User: What is the target?

Advisor: It is HypA from Cohaesibacter, a maturation factor that helps deliver nickel to hydrogenases. The site combines an exposed strand edge with the helical surface beside it.

User: Here is the target sequence: MHELSLCQSLIQLTERIANSYNASKVIGVTVEMGTAVAIEEDTFRFCFDAVANDTIADGSKLTIEWIRLKLQCQLCGNSYHPTSPVIPEPCPQCGSFDTKCLSGREFTVKHIEVEEKAKEIELH

And here is the starting binder, an 80-residue minibinder: MARRRRRRIEISPEDNGLLNIGLDFVQFLAYIEDLEDEEEKRRAWEEFKEFARRMLPDSDELLRLLDEEFQDFLRRFRAR

How do they fit together?

Advisor: The binder's arginine-rich opening segment and strand 1 run along target residues K110 to E116, pairing backbone to backbone. Its helix 1 lies between the target's first helix and the strand carrying F107, while its helix 3 meets that target helix around S5 and Q12. All structures and outcomes here are computed predictions, with no experiment behind them. Each trial is compared with the baseline, the best design so far.

User: What happens with I to M at position 9, in strand 1?

Advisor: The calculation disfavors it. Binder I9 nestles among target I17, Y21, I112 and V114. Methionine preserves the backbone hydrogen bond to I112, but its side chain meets only Y21 and V114, suggesting that a branched shape fills this hydrophobic patch better. The baseline stays.

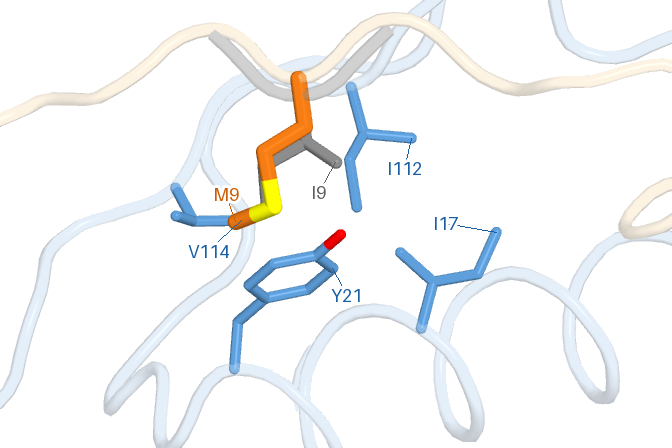
I to M at binder position 9 near target I17, Y21, I112 and V114, with the old side chain gray, the new one orange and target residues blue. Dashes in these pictures mark polar contacts in a single prediction; the text goes by what most predictions agree on, which may be fewer bonds.

User: And R to N at position 7, in the opening loop?

Advisor: The predicted effect is neutral, so it is not kept. Asparagine gives up contact with target Y21 and trades the salt bridge to E116 for a hydrogen bond. Backbone pairing with V114 survives, and may matter more than the charge.

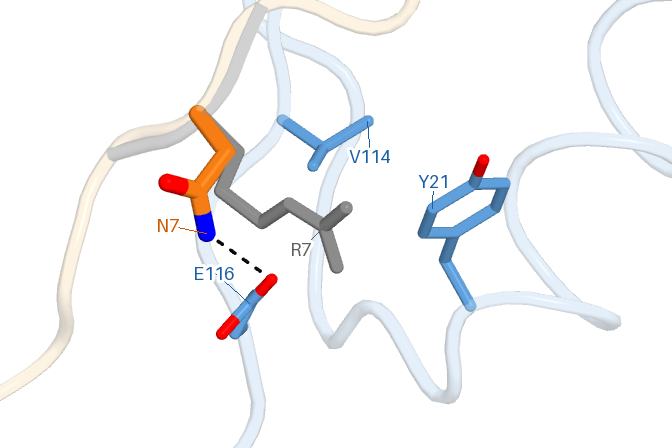
R to N at position 7, with target Y21, V114 and E116.

User: What about E to M at position 61, in helix 3?

Advisor: The modelled interface is about as good as before. Both side chains rest against target Q12, so swapping an acid for a hydrophobic group brings no evident gain. E61 stays.

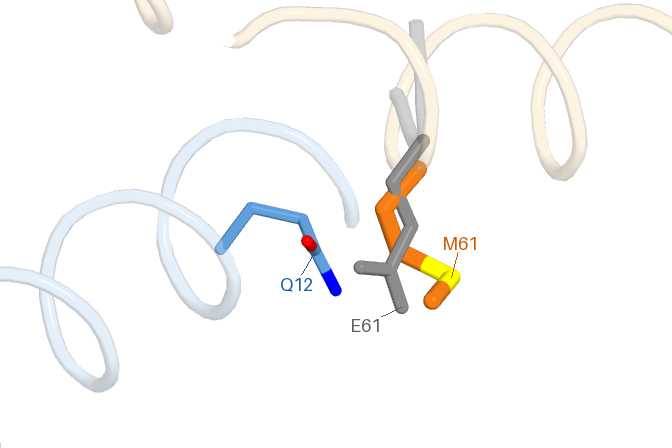
E to M at position 61, beside target Q12.

User: How does E to K at position 69, further along that helix, fare?

Advisor: It underperforms in silico and is dropped. Glutamate touches target L4 and S5 and hydrogen-bonds to S5, whereas lysine finds no stable partner. Binder L18 also loses target Q12 and L13, and a new salt bridge from binder D15 to target R16 apparently does not compensate.

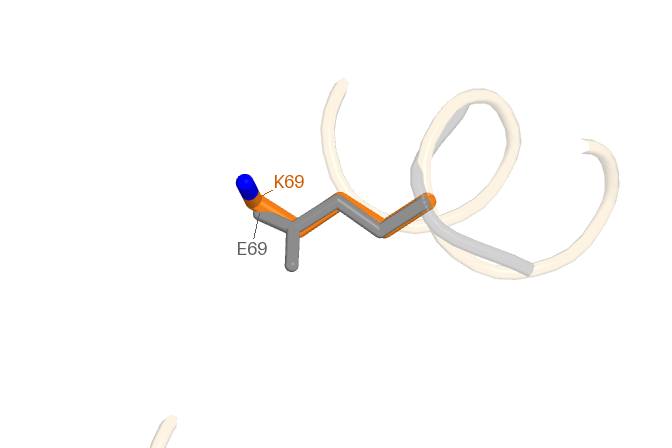
E to K at position 69, with the old binder overlaid on the new pose and no target residue near enough to draw.

User: Suppose we combine I to Y at position 11, E to D at position 61 and E to L at position 69?

Advisor: The predicted effect is strongly negative, and the set is discarded. No reliable binding pose emerges, so there are no new contacts to read. Tyrosine might crowd the space I11 occupies by target I17, V109 and K110, and leucine cannot reproduce E69's hydrogen bond, but no single substitution can be blamed.

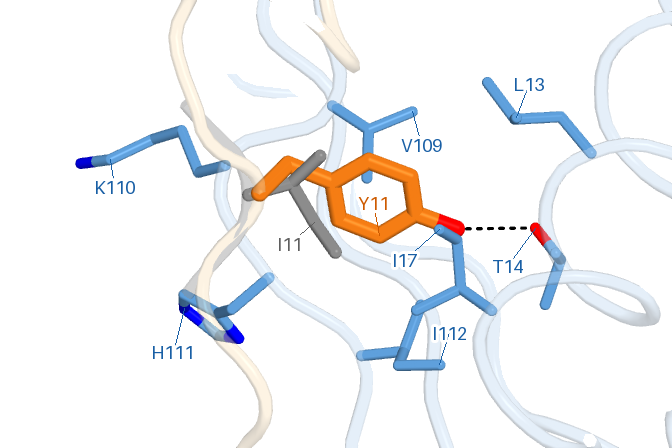
I to Y at position 11, with target L13, T14, I17 and V109 to I112.

User: What does D to Q at position 15, just before helix 1, do?

Advisor: It performs much like the baseline in silico and is not adopted. Aspartate only grazes target L13. The longer glutamine reaches I17, while binder L62 loses target Q12, so the changes may cancel.

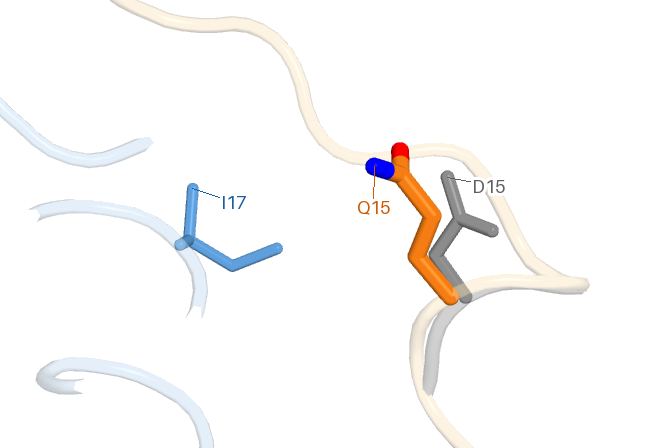
D to Q at position 15, beside target I17.

User: And L to F at position 23, in helix 1?

Advisor: The modelled interface deteriorates sharply, so L23 stays. Phenylalanine retains leucine's contacts with target L6 and F107 and adds V37. However, binder L18 loses target Q12 and L13, and binder F25 loses S5. The larger ring may wedge helix 1 out of position.

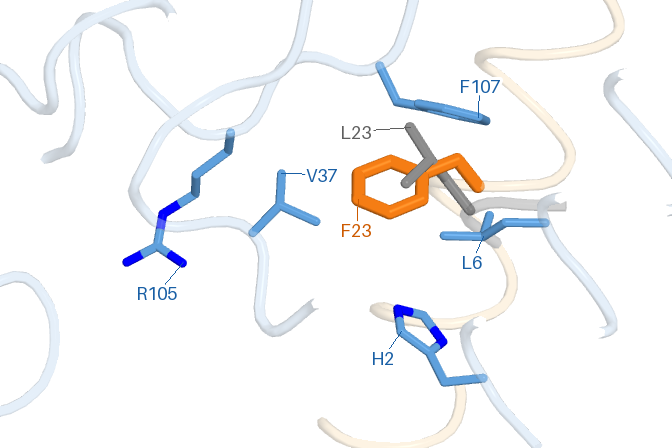
L to F at position 23, with target H2, L6, V37, R105 and F107.

User: What about L to N at position 19, one turn earlier?

Advisor: It is heavily disfavored by the calculation and is set aside. Leucine sits against target L10, L13, F107, T108 and V109, while the asparagine variant has no dependable pose. A polar amide is probably costly to bury on this largely hydrophobic surface.

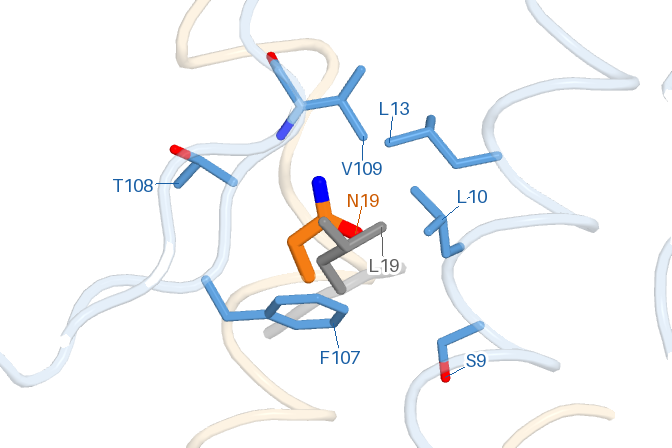
L to N at position 19, with target S9, L10, L13 and F107 to V109.

User: How about E to R at position 69?

Advisor: This is expected to hurt badly, and E69 stays. Arginine still touches target L4 but loses the contact and hydrogen bond with S5, and binder E61 leaves target Q12. Together with the lysine result, this suggests that a long cation suits the start of the target helix poorly.

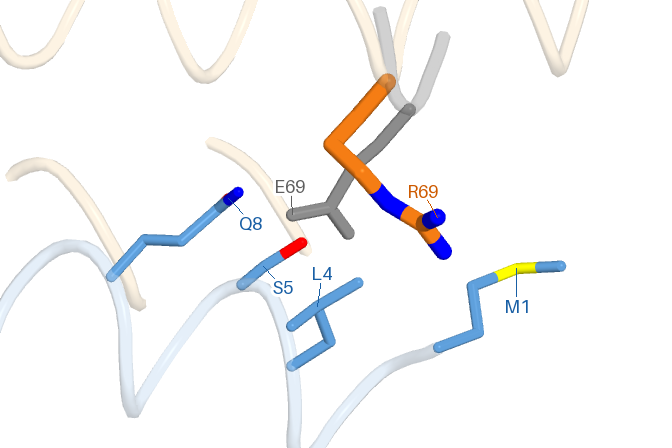
E to R at position 69, with target M1, L4, S5 and Q8.

User: What if I to M at position 9 comes with L to V at position 23 and V to Y at position 26?

Advisor: The trio underperforms in silico and is not kept. The binder adopts a different pose, with M9 pairing to the backbone of target V114 instead of I112. V23 holds F107 but loses L6, and Y26 meets S9 and L13 where valine met H2 and L6. Methionine is already unfavorable alone, but each substitution's share here is unknown.

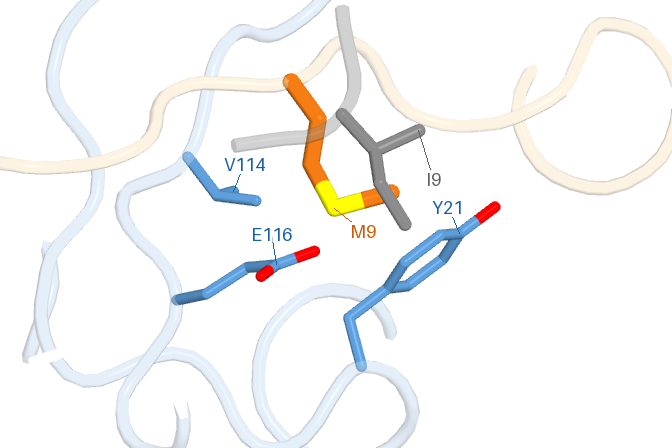
I to M at position 9, with the old binder overlaid on the new pose and target Y21, V114 and E116 drawn.

User: And L to M at position 65, in helix 3?

Advisor: The predicted effect is negative, leaving the baseline unchanged. Leucine touches target Q8 and Q12, methionine only Q8. Polar contacts appear elsewhere, including a salt bridge from binder R5 to target E116, so the contacts do not clearly explain the decline.

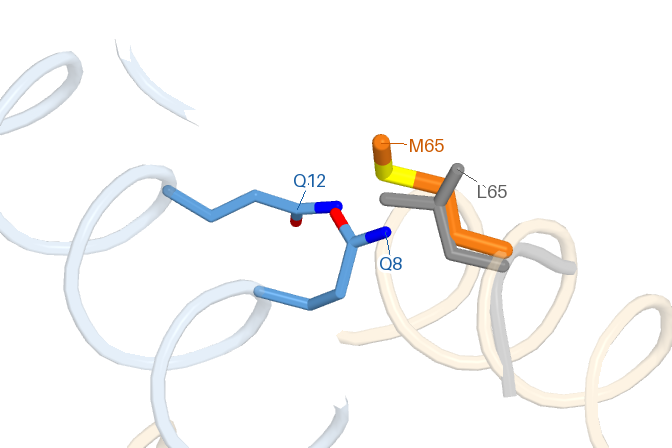
L to M at position 65, with target Q8 and Q12.

User: What comes of R to P at position 7, A to R at position 30 and L to A at position 65 together?

Advisor: The modelled interface improves, and all three enter the baseline. Proline loses the salt bridge to target E116 but keeps the backbone bond to V114 and lies against both residues. R30, in helix 1, hydrogen-bonds to target H2, where alanine had no lasting contact. A65 only brushes Q8 and Q12, while binder E61 and L62 gain backbone hydrogen bonds to Q12. A stiffer loop, a new polar anchor or a closer helix 3 could each contribute, but none is isolated.

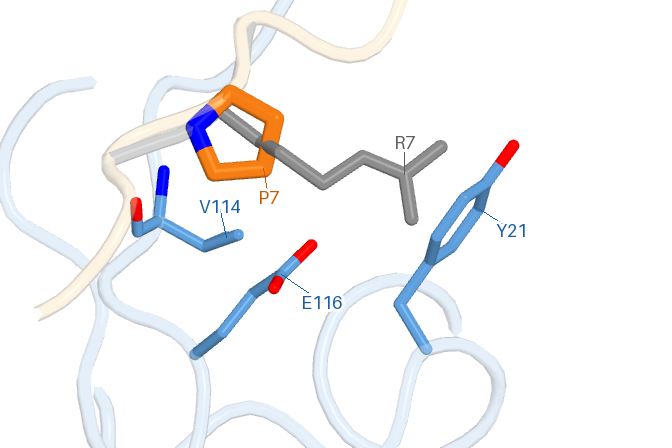
R to P at position 7, with target Y21, V114 and E116.

User: From there, what does I to A at position 9 do?

Advisor: The calculation strongly disfavors it, so I9 stays. Of isoleucine's partners, alanine retains only target Y21, and the backbone bond to I112 disappears. Binder R5 also loses its pairing with target E116. The isoleucine side chain seems to hold the strand in place.

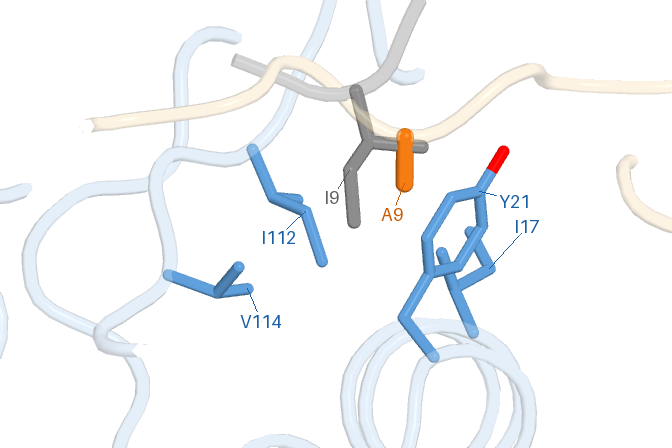
I to A at position 9, with target I17, Y21, I112 and V114.

User: And N to Q at position 16, at the start of helix 1?

Advisor: It outperforms the baseline in silico and is carried forward. Both amides touch target T108 and hydrogen-bond to the backbone of V109. Elsewhere, binder I11 gains target H111, while binder R4 loses its salt bridge to E115 and binder L19 loses L10. The extra length may ease the hydrogen bond's geometry, though the contacts do not establish why.

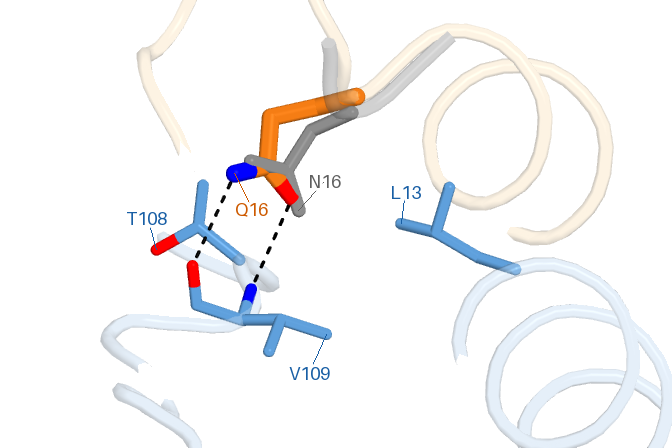
N to Q at position 16, with target L13, T108 and V109.

User: What about L to A at position 19?

Advisor: This is expected to help, and it joins the baseline. Alanine keeps target F107 but gives up S9, L13, T108 and V109. Meanwhile, binder I11 gains target K110, D15 reaches I17, and R30 hydrogen-bonds to the backbone of V37, although L23 loses L6. A small side chain may let helix 1 settle differently, without burying a polar group as asparagine would.

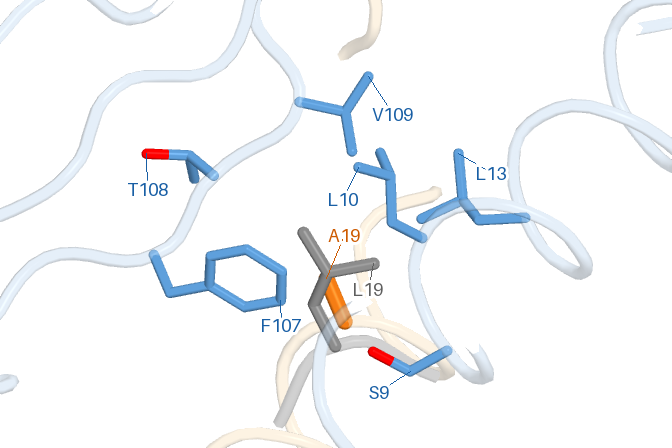
L to A at position 19, with target S9, L10, L13 and F107 to V109.

User: How does V to G at position 26, in the same helix, fare?

Advisor: The modelled interface deteriorates, so valine remains. It rests on target H2 and L6, whereas glycine scarcely reaches H2, and binder R30 loses its bond to target V37. Glycine probably leaves a gap and may also loosen the helix.

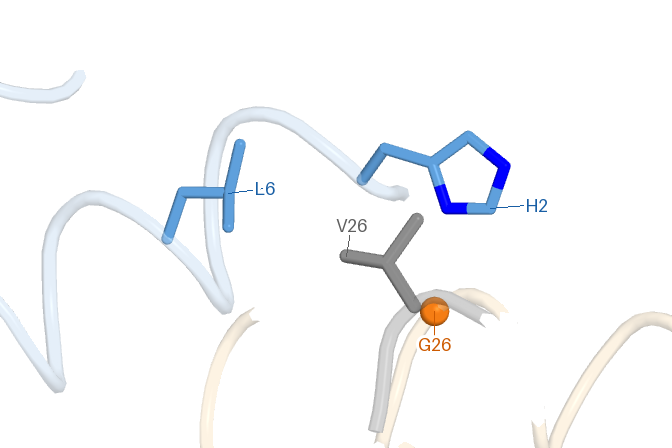
V to G at position 26, with target H2 and L6.

User: What about R to N at position 4, P to H at position 7 and A to V at position 19 together?

Advisor: Their combined predicted effect is neutral, and none is kept. N4 touches target E115 without the salt bridge arginine makes in this baseline. H7 preserves the backbone bond to V114 but loses E116, and V19 adds S9 and L13 to F107. Gains and losses could be masking one another.

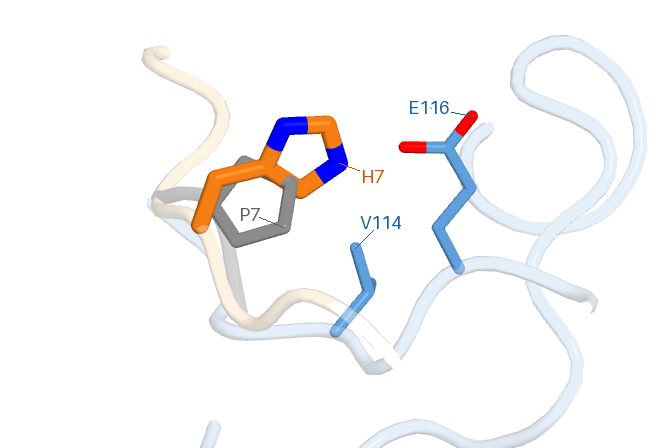
P to H at position 7, with target V114 and E116.

User: And L to M at position 29, in helix 1?

Advisor: The calculation shows no real preference, so L29 stays. Either side chain only skims target H2, which suggests a peripheral position.

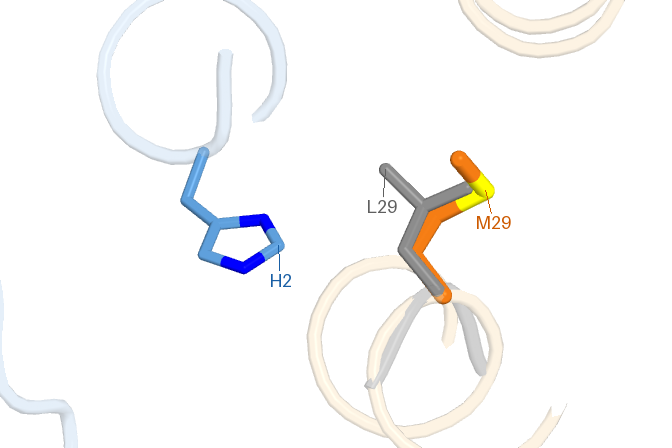
L to M at position 29, near target H2.

User: Which design comes out best overall?

Advisor: The one carrying R to P at position 7, N to Q at position 16, L to A at position 19, A to R at position 30 and L to A at position 65. It far outperforms the starting binder in silico, with a confidently predicted interface.

Its sequence is: MARRRRPRIEISPEDQGLANIGLDFVQFLRYIEDLEDEEEKRRAWEEFKEFARRMLPDSDELLRALDEEFQDFLRRFRAR

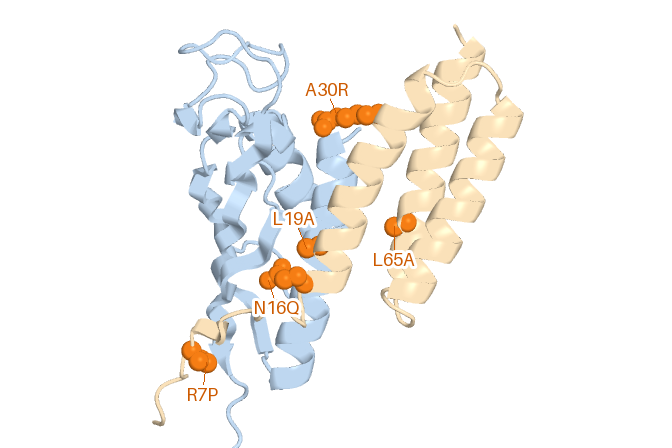
The whole final complex, with the target pale blue, the binder pale orange and side chains that differ from the start as orange spheres.

User: So what does this target want from a binder?

Advisor: The predictions favor backbone pairing along target K110 to E116, anchored by a branched hydrophobic side chain at binder position 9 against target I17, Y21, I112 and V114. Binder I11 extends that packing. Position 7 tolerates several side chains, and nearby arginines complement target E115 and E116.

In helix 1, they favor glutamine at position 16 for the backbone of target V109, a small nonpolar residue at 19 facing F107, and moderate aliphatic bulk at 23 and 26. In helix 3, glutamate at 69, near target L4 and S5, is preferred over lysine or arginine. P7, R30 and A65 are supported only as a group.

The substitutions to avoid, by these predictions, are methionine or alanine at 9, asparagine at 19, phenylalanine at 23, glycine at 26, methionine at 65 and long cations at 69. How well the strand and helices sit together appears to matter more than how much any one side chain touches.